Client: A tryptophan on a strand of my target, a DUF4031 domain-containing protein, stands out at the site facing my 89-residue minibinder.

The target is: MTVYIDPPNWPGHGRMWSHLVSDVSYDELHAFAEESGVPRRAFERDHYDIPSHRYADLVAAGAVEVGSREVVRLLHAAGLRRRKGGGRGQGQEAASSSSSPRRL

The starting binder is: MEEEIKKFLKEFFEKLAKAKTKEEYEEIAEDFLDYIKKKSGFDEDFLNKFKKLLSEKEREELKDFIADFALNSGYDDEEELELIFKVLQ

The predicted pose of the binder on its target:
Amino acid sequence: MTVYIDPPNWPGHGRMWSHLVSDVSYDELHAFAEESGVPRRAFERDHYDIPSHRYADLVAAGAVEVGSREVVRLLHAAGLRRRKGGGRGQGQEAASSSSSPRRL
Amino acid sequence: MEEEIKKFLKEFFEKLAKAKTKEEYEEIAEDFLDYIKKKSGFDEDFLNKFKKLLSEKEREELKDFIADFALNSGYDDEEELELIFKVLQ
Repeated sequence: MTVYIDPPNWPGHGRMWSHLVSDVSYDELHAFAEESGVPRRAFERDHYDIPSHRYADLVAAGAVEVGSREVVRLLHAAGLRRRKGGGRGQGQEAASSSSSPRRL
Repeated sequence: MEEEIKKFLKEFFEKLAKAKTKEEYEEIAEDFLDYIKKKSGFDEDFLNKFKKLLSEKEREELKDFIADFALNSGYDDEEELELIFKVLQ
């Protein structure tokens, strides 16, 4: 299947990071990450955090280069976008966008 | 209104160019979203004026920056994100 990666443009821990996602399923994403030597602990809600020195390796392994906007769009269109406070980003909160008091 | 928006955008891009840490990026992104929310109420006329004051390059950079923020933070107002991306296309 297809996984996607954006350029390593987000700072953290003294380095820059990309996001690796699937537009099919988390299982596809986990399988690709495992095959590519990306540890499961790098998984955050709906993506893997990829340090910049691994970016070229993942592209060579078949990840499709896209912009960060496209990553968000792909996750949303696939129903895989996981929001803050949503646990696994599935149906619990689908029952309500819970009233006005949100943590923003 | 137009001069206020120009001032905000100038300061925004200056801060972003100097920013080096995750915390700085998060603060800049949150200030941007707060500005839009408070000033526009997501009124399309405001957002269209906002868009016209940005170059094509600046619009693409802004979309990517906000998308990165949303991915890293798990920002939960997807309708707000979609409106911003649509206006800045």

Consultant: That is the target's W10, met by binder helices 2 and 4. Helix 4 also lies against a target helix, while the following loop and helix 5 reach a basic target loop, R81 to K84. All structures and binding effects here are computed, not measured, and may be mistaken.

Client: Is predicted binding diminished in the variant with Y25→F and E78→W?

Consultant: No, it is about the same, so the starting design remains the parent, the best so far. In helix 2, F25 rests on the target's W10 and P11 as tyrosine does. In helix 5, W78 trades salt bridges with target R81 and R83 for packing on target V72 and H76 and a hydrogen bond to the latter. Gains and losses may cancel.

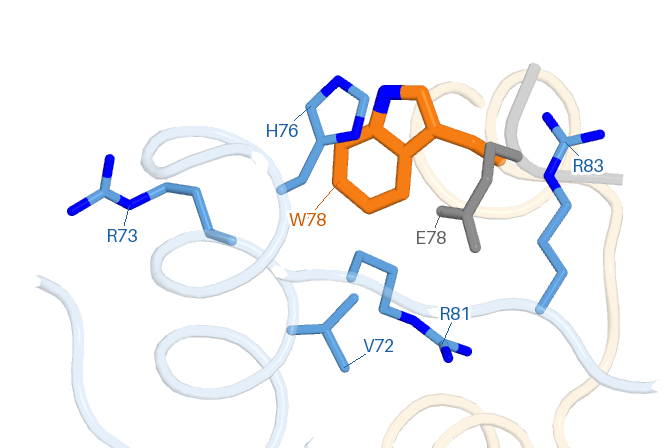
E78→W, with the old side chain gray, the new one orange, and target residues including V72, H76, R81 and R83 blue. The close-ups each come from a single predicted structure, whose polar contacts are dashed; some don't hold up in repeat predictions, and the text doesn't count them.

Client: What is your verdict on D68→N: a help, a hindrance, or neither?

Consultant: A predicted help, and this becomes the parent. The helix 4 aspartate sits near the target's D6, which is also negative. Asparagine keeps the packing on target W10 and the hydrogen bond to target S68, so the gain probably comes from removing repulsion while preserving shape.

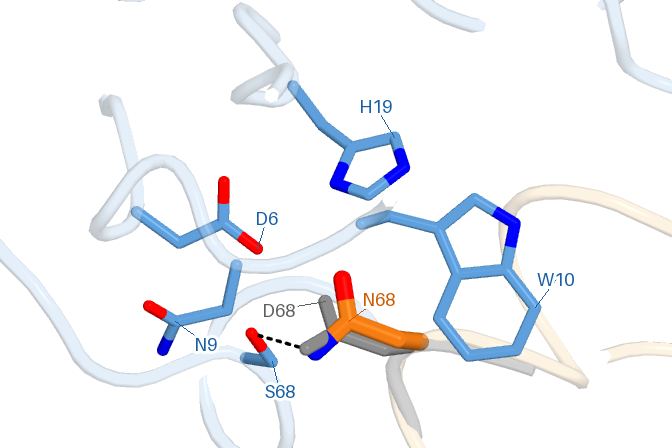
D68→N among target D6, W10 and S68.

Client: Is the variant with K22→M and S73→T an improvement over the parent?

Consultant: Yes, a predicted improvement, and both replacements carry forward. Before and after, position 22 in helix 2 only grazes target W10, P11 and G12, and position 73 in helix 4 only grazes target R45 and K84. The contacts neither explain the gain nor single out a replacement.

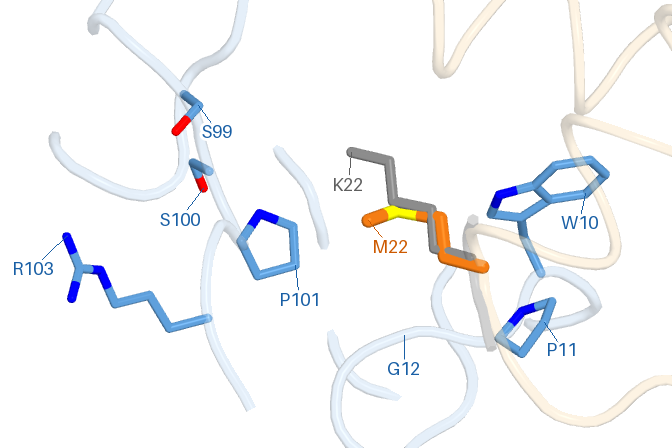
K22→M near target W10, P11 and G12.

Client: Is K20→I likely to make the binder stickier?

Consultant: No, it is predicted to be less sticky, so lysine stays. Either side chain at this loop position scarcely reaches the target's P11, leaving the loss unexplained.

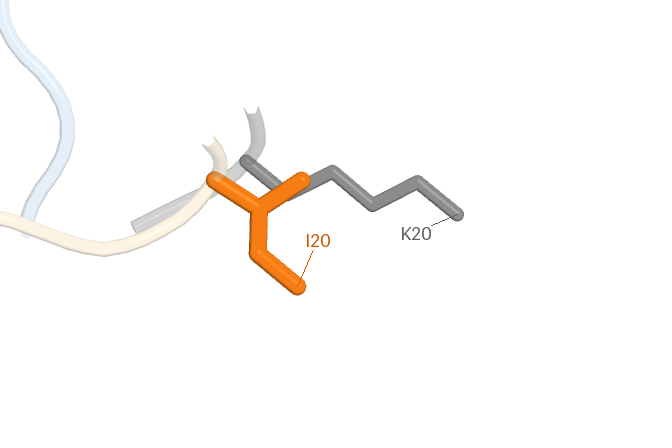
K20→I, with no target residue near enough to draw.

Client: True or false: E26→F with E60→Q would cost some binding.

Consultant: True, the prediction is a loss, and the parent stands. F26 in helix 2 settles against target W10, which the glutamate hardly reaches. But Q60 in helix 4 gives up a salt bridge to target R69, and binder D64 loses its hydrogen bond to target S68. These polar losses may outweigh the new packing.

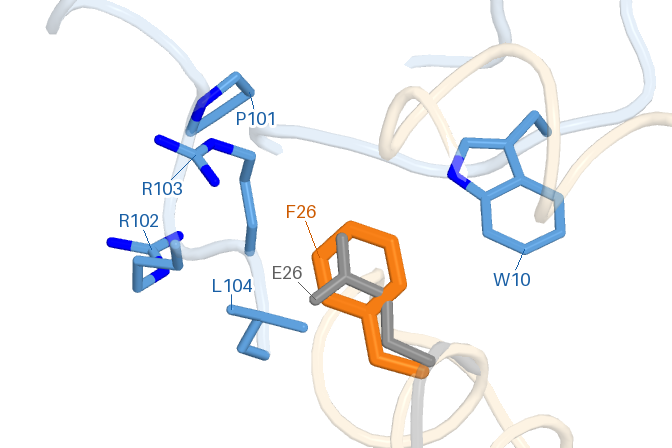
E26→F beside target W10.

Client: Does N68→F with G74→Q diminish binding?

Consultant: Yes, predicted binding falls sharply, and neither is kept. The variant cannot be placed reliably on the target. In the parent, N68 touches target W10 and hydrogen-bonds to target S68, while loop residue G74 pairs backbones with target K84. Phenylalanine cannot make that side-chain bond, and glutamine may restrict the loop; either could be responsible.

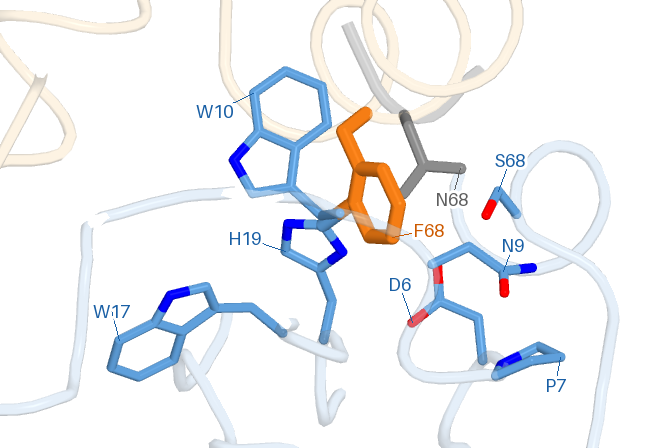
N68→F among target D6, W10, H19 and S68.

Client: Would you call Y25→W with L71→Y a help, a hindrance, or neither?

Consultant: A large predicted hindrance, so both are dropped. No dependable bound arrangement emerges. The parent's L71, in helix 4, nestles against target H19, V71 and V72, and its Y25 against target W10 and P11. Larger rings may crowd either spot.

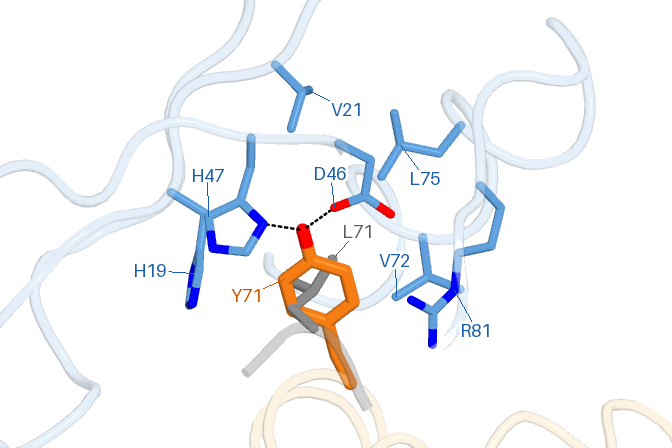
L71→Y among target H19, V72 and L75.

Client: Is Y25→R an improvement over the parent?

Consultant: No, it is a long step backward in predicted binding, and tyrosine stays. Arginine still lies on target W10 and P11, but binder F69 leaves that tryptophan, binder N72 stops packing on target H19, and binder D64 loses its bond to target S68. A tyrosine-sized ring may help seat helix 4.

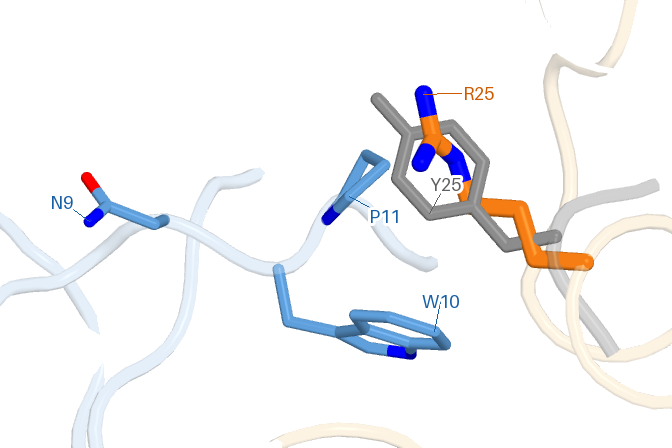
Y25→R beside target N9, W10 and P11.

Client: Are M22→H and Y35→F together likely to make the binder stickier?

Consultant: Yes, stickier by prediction, and both join the parent. Histidine hydrogen-bonds to target W10, which methionine merely brushes. Position 35, also in helix 2, has no lasting target contact either way. Binder D64 shifts its bond from target S68 to the backbone of target R69, and binder N72 stops packing on target H19. The histidine bond is a plausible cause, though this trial does not isolate it.

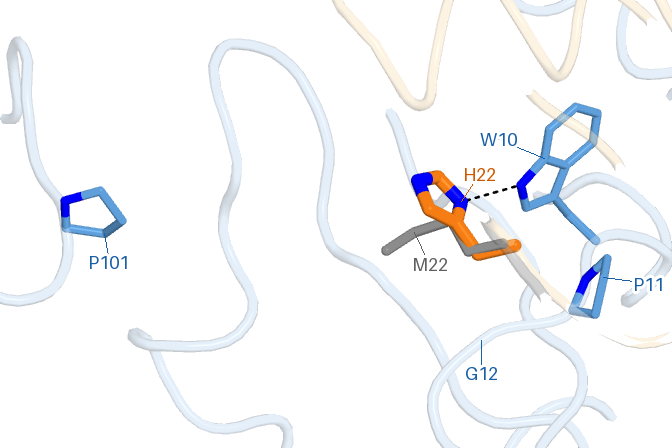
M22→H beside target W10, P11 and G12.

Client: True or false: F85→I would cost the binder some of its hold.

Consultant: True, a large loss is predicted, so phenylalanine stays. Both side chains reach target R69 from helix 5, but binder N72 and G74 lose backbone hydrogen bonds to target R45 and K84. Target R69 gains a salt bridge with binder E60, yet also nears the positive binder K63. Swapping a flat ring for a branched chain may shift the whole interface.

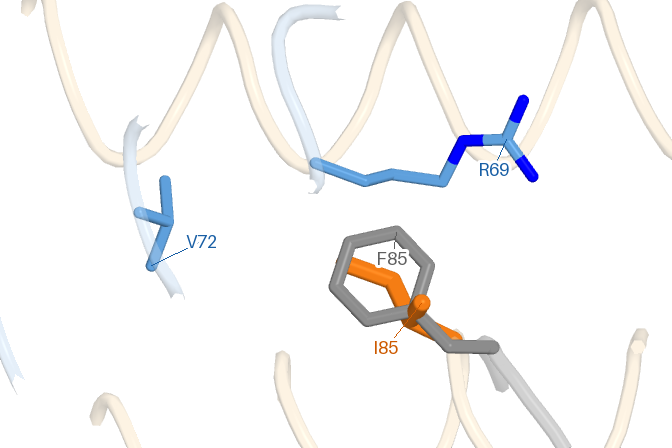
F85→I beside target R69 and V72.

Client: Is binding diminished in the A70→T variant?

Consultant: Yes, greatly, according to the prediction, and alanine remains. This helix 4 position still hydrogen-bonds to target R81, as alanine does through its backbone. However, binder E78 loses its salt bridge to that arginine, while binder D76 gains one to target R83. The extra bulk may displace target R81.

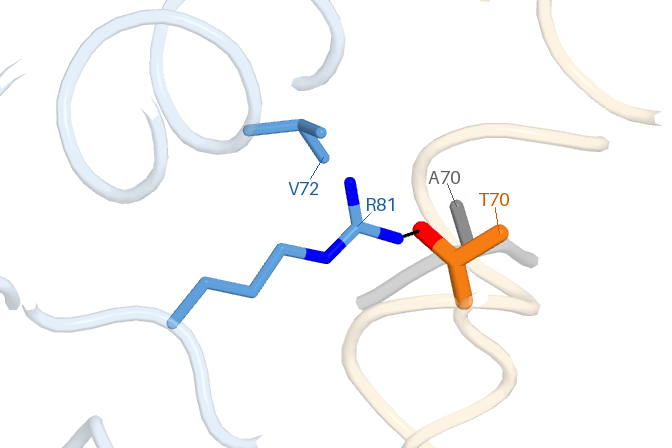
A70→T beside target V72 and R81.

Client: Could you give me your verdict on H22→V with F85→E?

Consultant: A major predicted hindrance; neither carries forward. V22 replaces the hydrogen bond to target W10 with packing. E85 still touches target R69 and adds a salt bridge to target R73, while binder D64 loses its bond to the target R69 backbone. A new charge pair guarantees nothing, though the blame cannot be divided here.

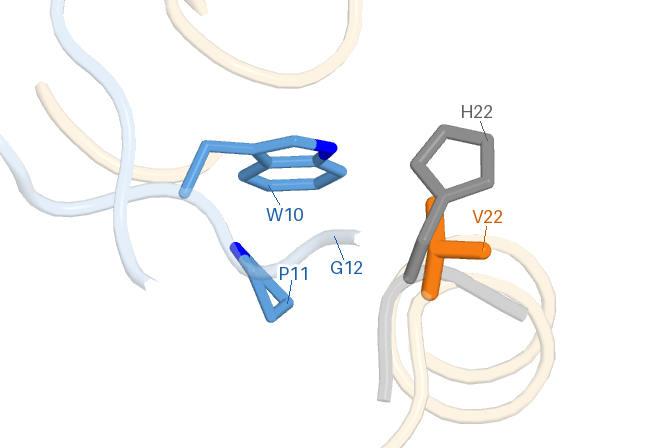
H22→V beside target W10, P11 and G12.

Client: Does F65→L improve on the parent?

Consultant: No, it is a predicted step backward and is set aside. Leucine in helix 4 still meets target W10, but binder F69 loses contact with that ring, and binder H22 goes from hydrogen-bonding to simply resting on it. Phenylalanine may organize the aromatic cluster around the tryptophan.

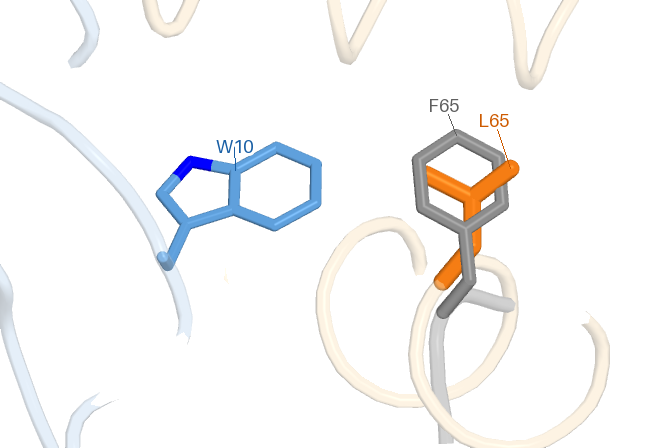
F65→L beside target W10, with the old binder laid onto the new pose.

Client: Is K63→I likely to make the binder stickier?

Consultant: Yes, it is expected to be stickier and becomes the parent. The parent's lysine, in helix 4, holds no steady contact, whereas isoleucine leans on target R69. It presumably suits the arginine's hydrocarbon stem without bringing positive charge. Binder D64 also exchanges its bond to that arginine's backbone for bonds to target N9 and S68.

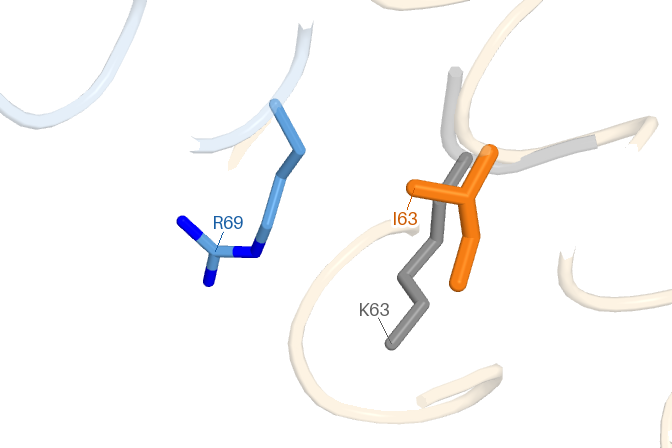
K63→I beside target R69.

Client: True or false: F65→W with A67→N would cost some binding.

Consultant: True, a great deal of predicted binding is lost, and the parent stands. The variant's position on the target is uncertain. In the parent's helix 4, F65 touches target W10 and A67 fits against target S68 and R69. Both replacements add bulk, which either site may lack room for.

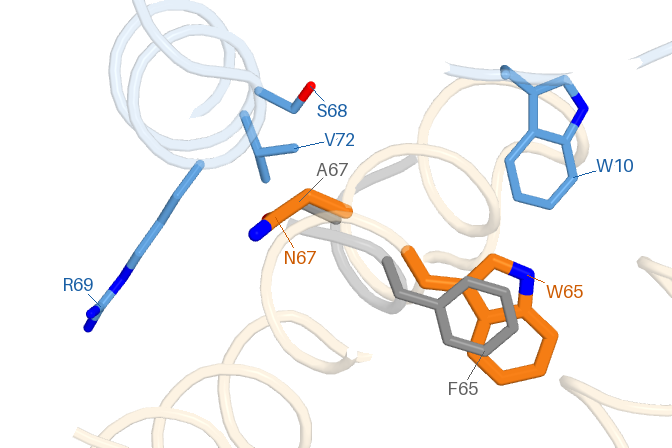
A67→N and F65→W with target W10, S68, R69 and V72.

Client: Does E78→R diminish binding?

Consultant: No, computed binding is about level, and the parent keeps glutamate. Arginine leaves target R81 and R83, giving up the salt bridge to the former, and lies against target H76, which binder D76 now engages too. As with tryptophan here, contact with that histidine may compensate.

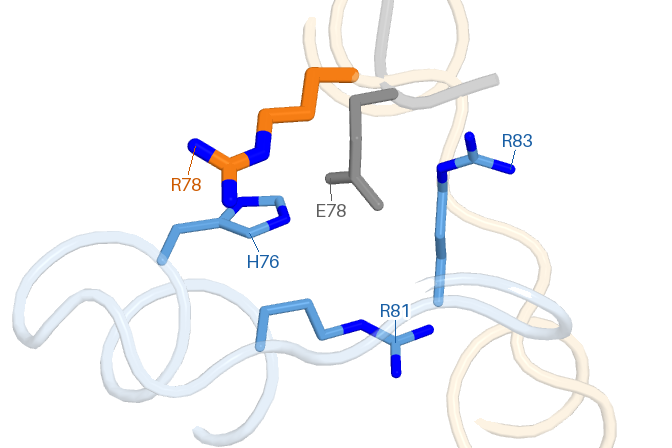
E78→R with target H76, R81 and R83.

Client: Is L71→N with F85→D a help, a hindrance, or neither?

Consultant: A severe predicted hindrance, and both are discarded. There is no trustworthy bound structure to inspect. The parent's L71 covers target H19, V71 and V72, and its F85 lies on target R69. Short polar side chains probably cannot supply that packing, though their separate effects are unknown.

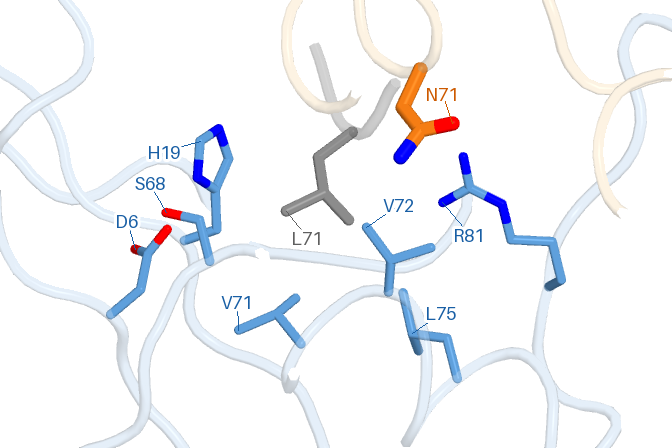
L71→N among target H19, V71, V72 and L75.

Client: Is the F65→D variant an improvement over the parent?

Consultant: No, it is a large predicted setback, and phenylalanine remains. Aspartate hardly reaches target W10, binder H22 loses its hydrogen bond to that tryptophan, and binder D64 loses its bonds to target N9 and S68. New packing on target V72, H76 and R83 apparently cannot compensate. A short, charged side chain seems an even poorer partner for the tryptophan ring than leucine.

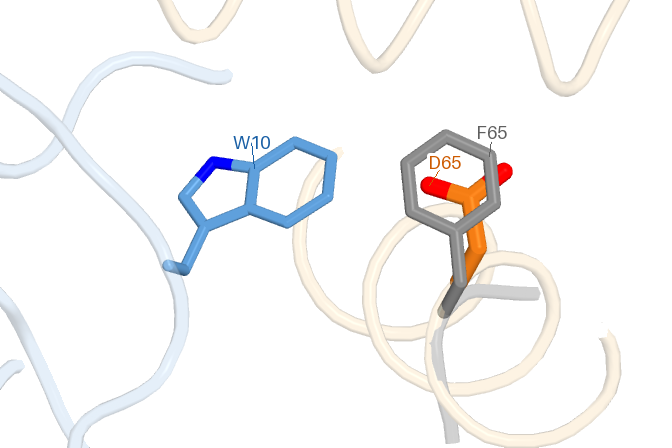
F65→D near target W10.

Client: Is L71→S likely to make the binder stickier?

Consultant: No, it is predicted to be far less sticky, so leucine stays. This replacement alone leaves the binder without a convincing placement. Small, polar serine probably cannot fill the largely nonpolar space that leucine occupies against target H19, V71 and V72.

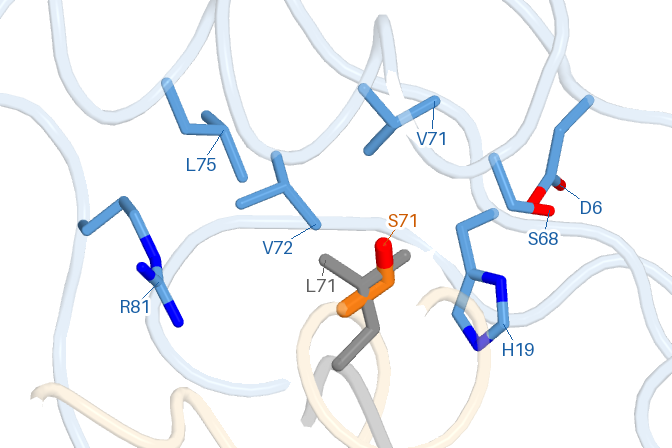
L71→S among target H19, V71, V72 and L75.

Client: Which design comes out best overall?

Consultant: The one carrying K22→H (by way of methionine), Y35→F, K63→I, D68→N and S73→T. It is predicted to bind far better than the starting design, and its interface is modelled with confidence.

Its sequence is: MEEEIKKFLKEFFEKLAKAKTHEEYEEIAEDFLDFIKKKSGFDEDFLNKFKKLLSEKEREELIDFIANFALNTGYDDEEELELIFKVLQ

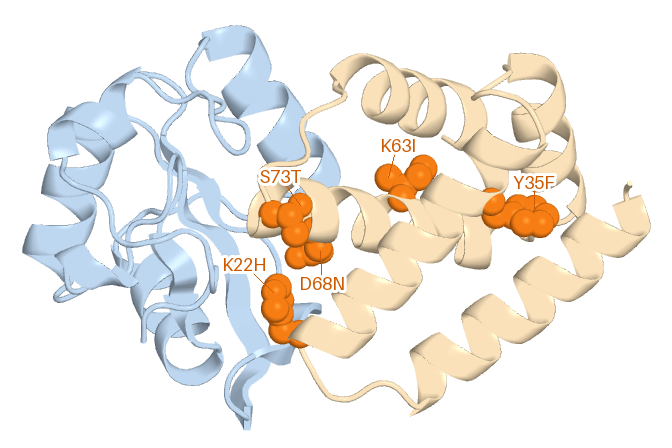
The whole final complex, with the target pale blue, the binder pale orange, and the side chains that differ from the start as orange spheres.

Client: So what does this target want from a binder?

Consultant: The predictions favor a cluster of rings around target W10, supplied by binder Y25, F65 and F69, with H22 adding a hydrogen bond. Position 25 appears to accept phenylalanine but not arginine, and position 65 prefers phenylalanine to leucine or aspartate. Nearby, binder position 68 does better with a neutral amide than with an acid facing target D6.

They also favor leucine at binder position 71, against target H19, V71 and V72; every variant that replaces it fares far worse, though only serine is tried alone. Target R69 is best met by nonpolar packing, with isoleucine at binder position 63 and phenylalanine at 85. Binder position 78 is more forgiving, reaching either the target's basic loop or its H76.

The predictions argue against enlarging binder A70, and against small polar side chains at binder positions 65 and 71. Less certainly, because those trials pair replacements, they discourage adding bulk at binder A67 or G74, or removing the charge of binder E60.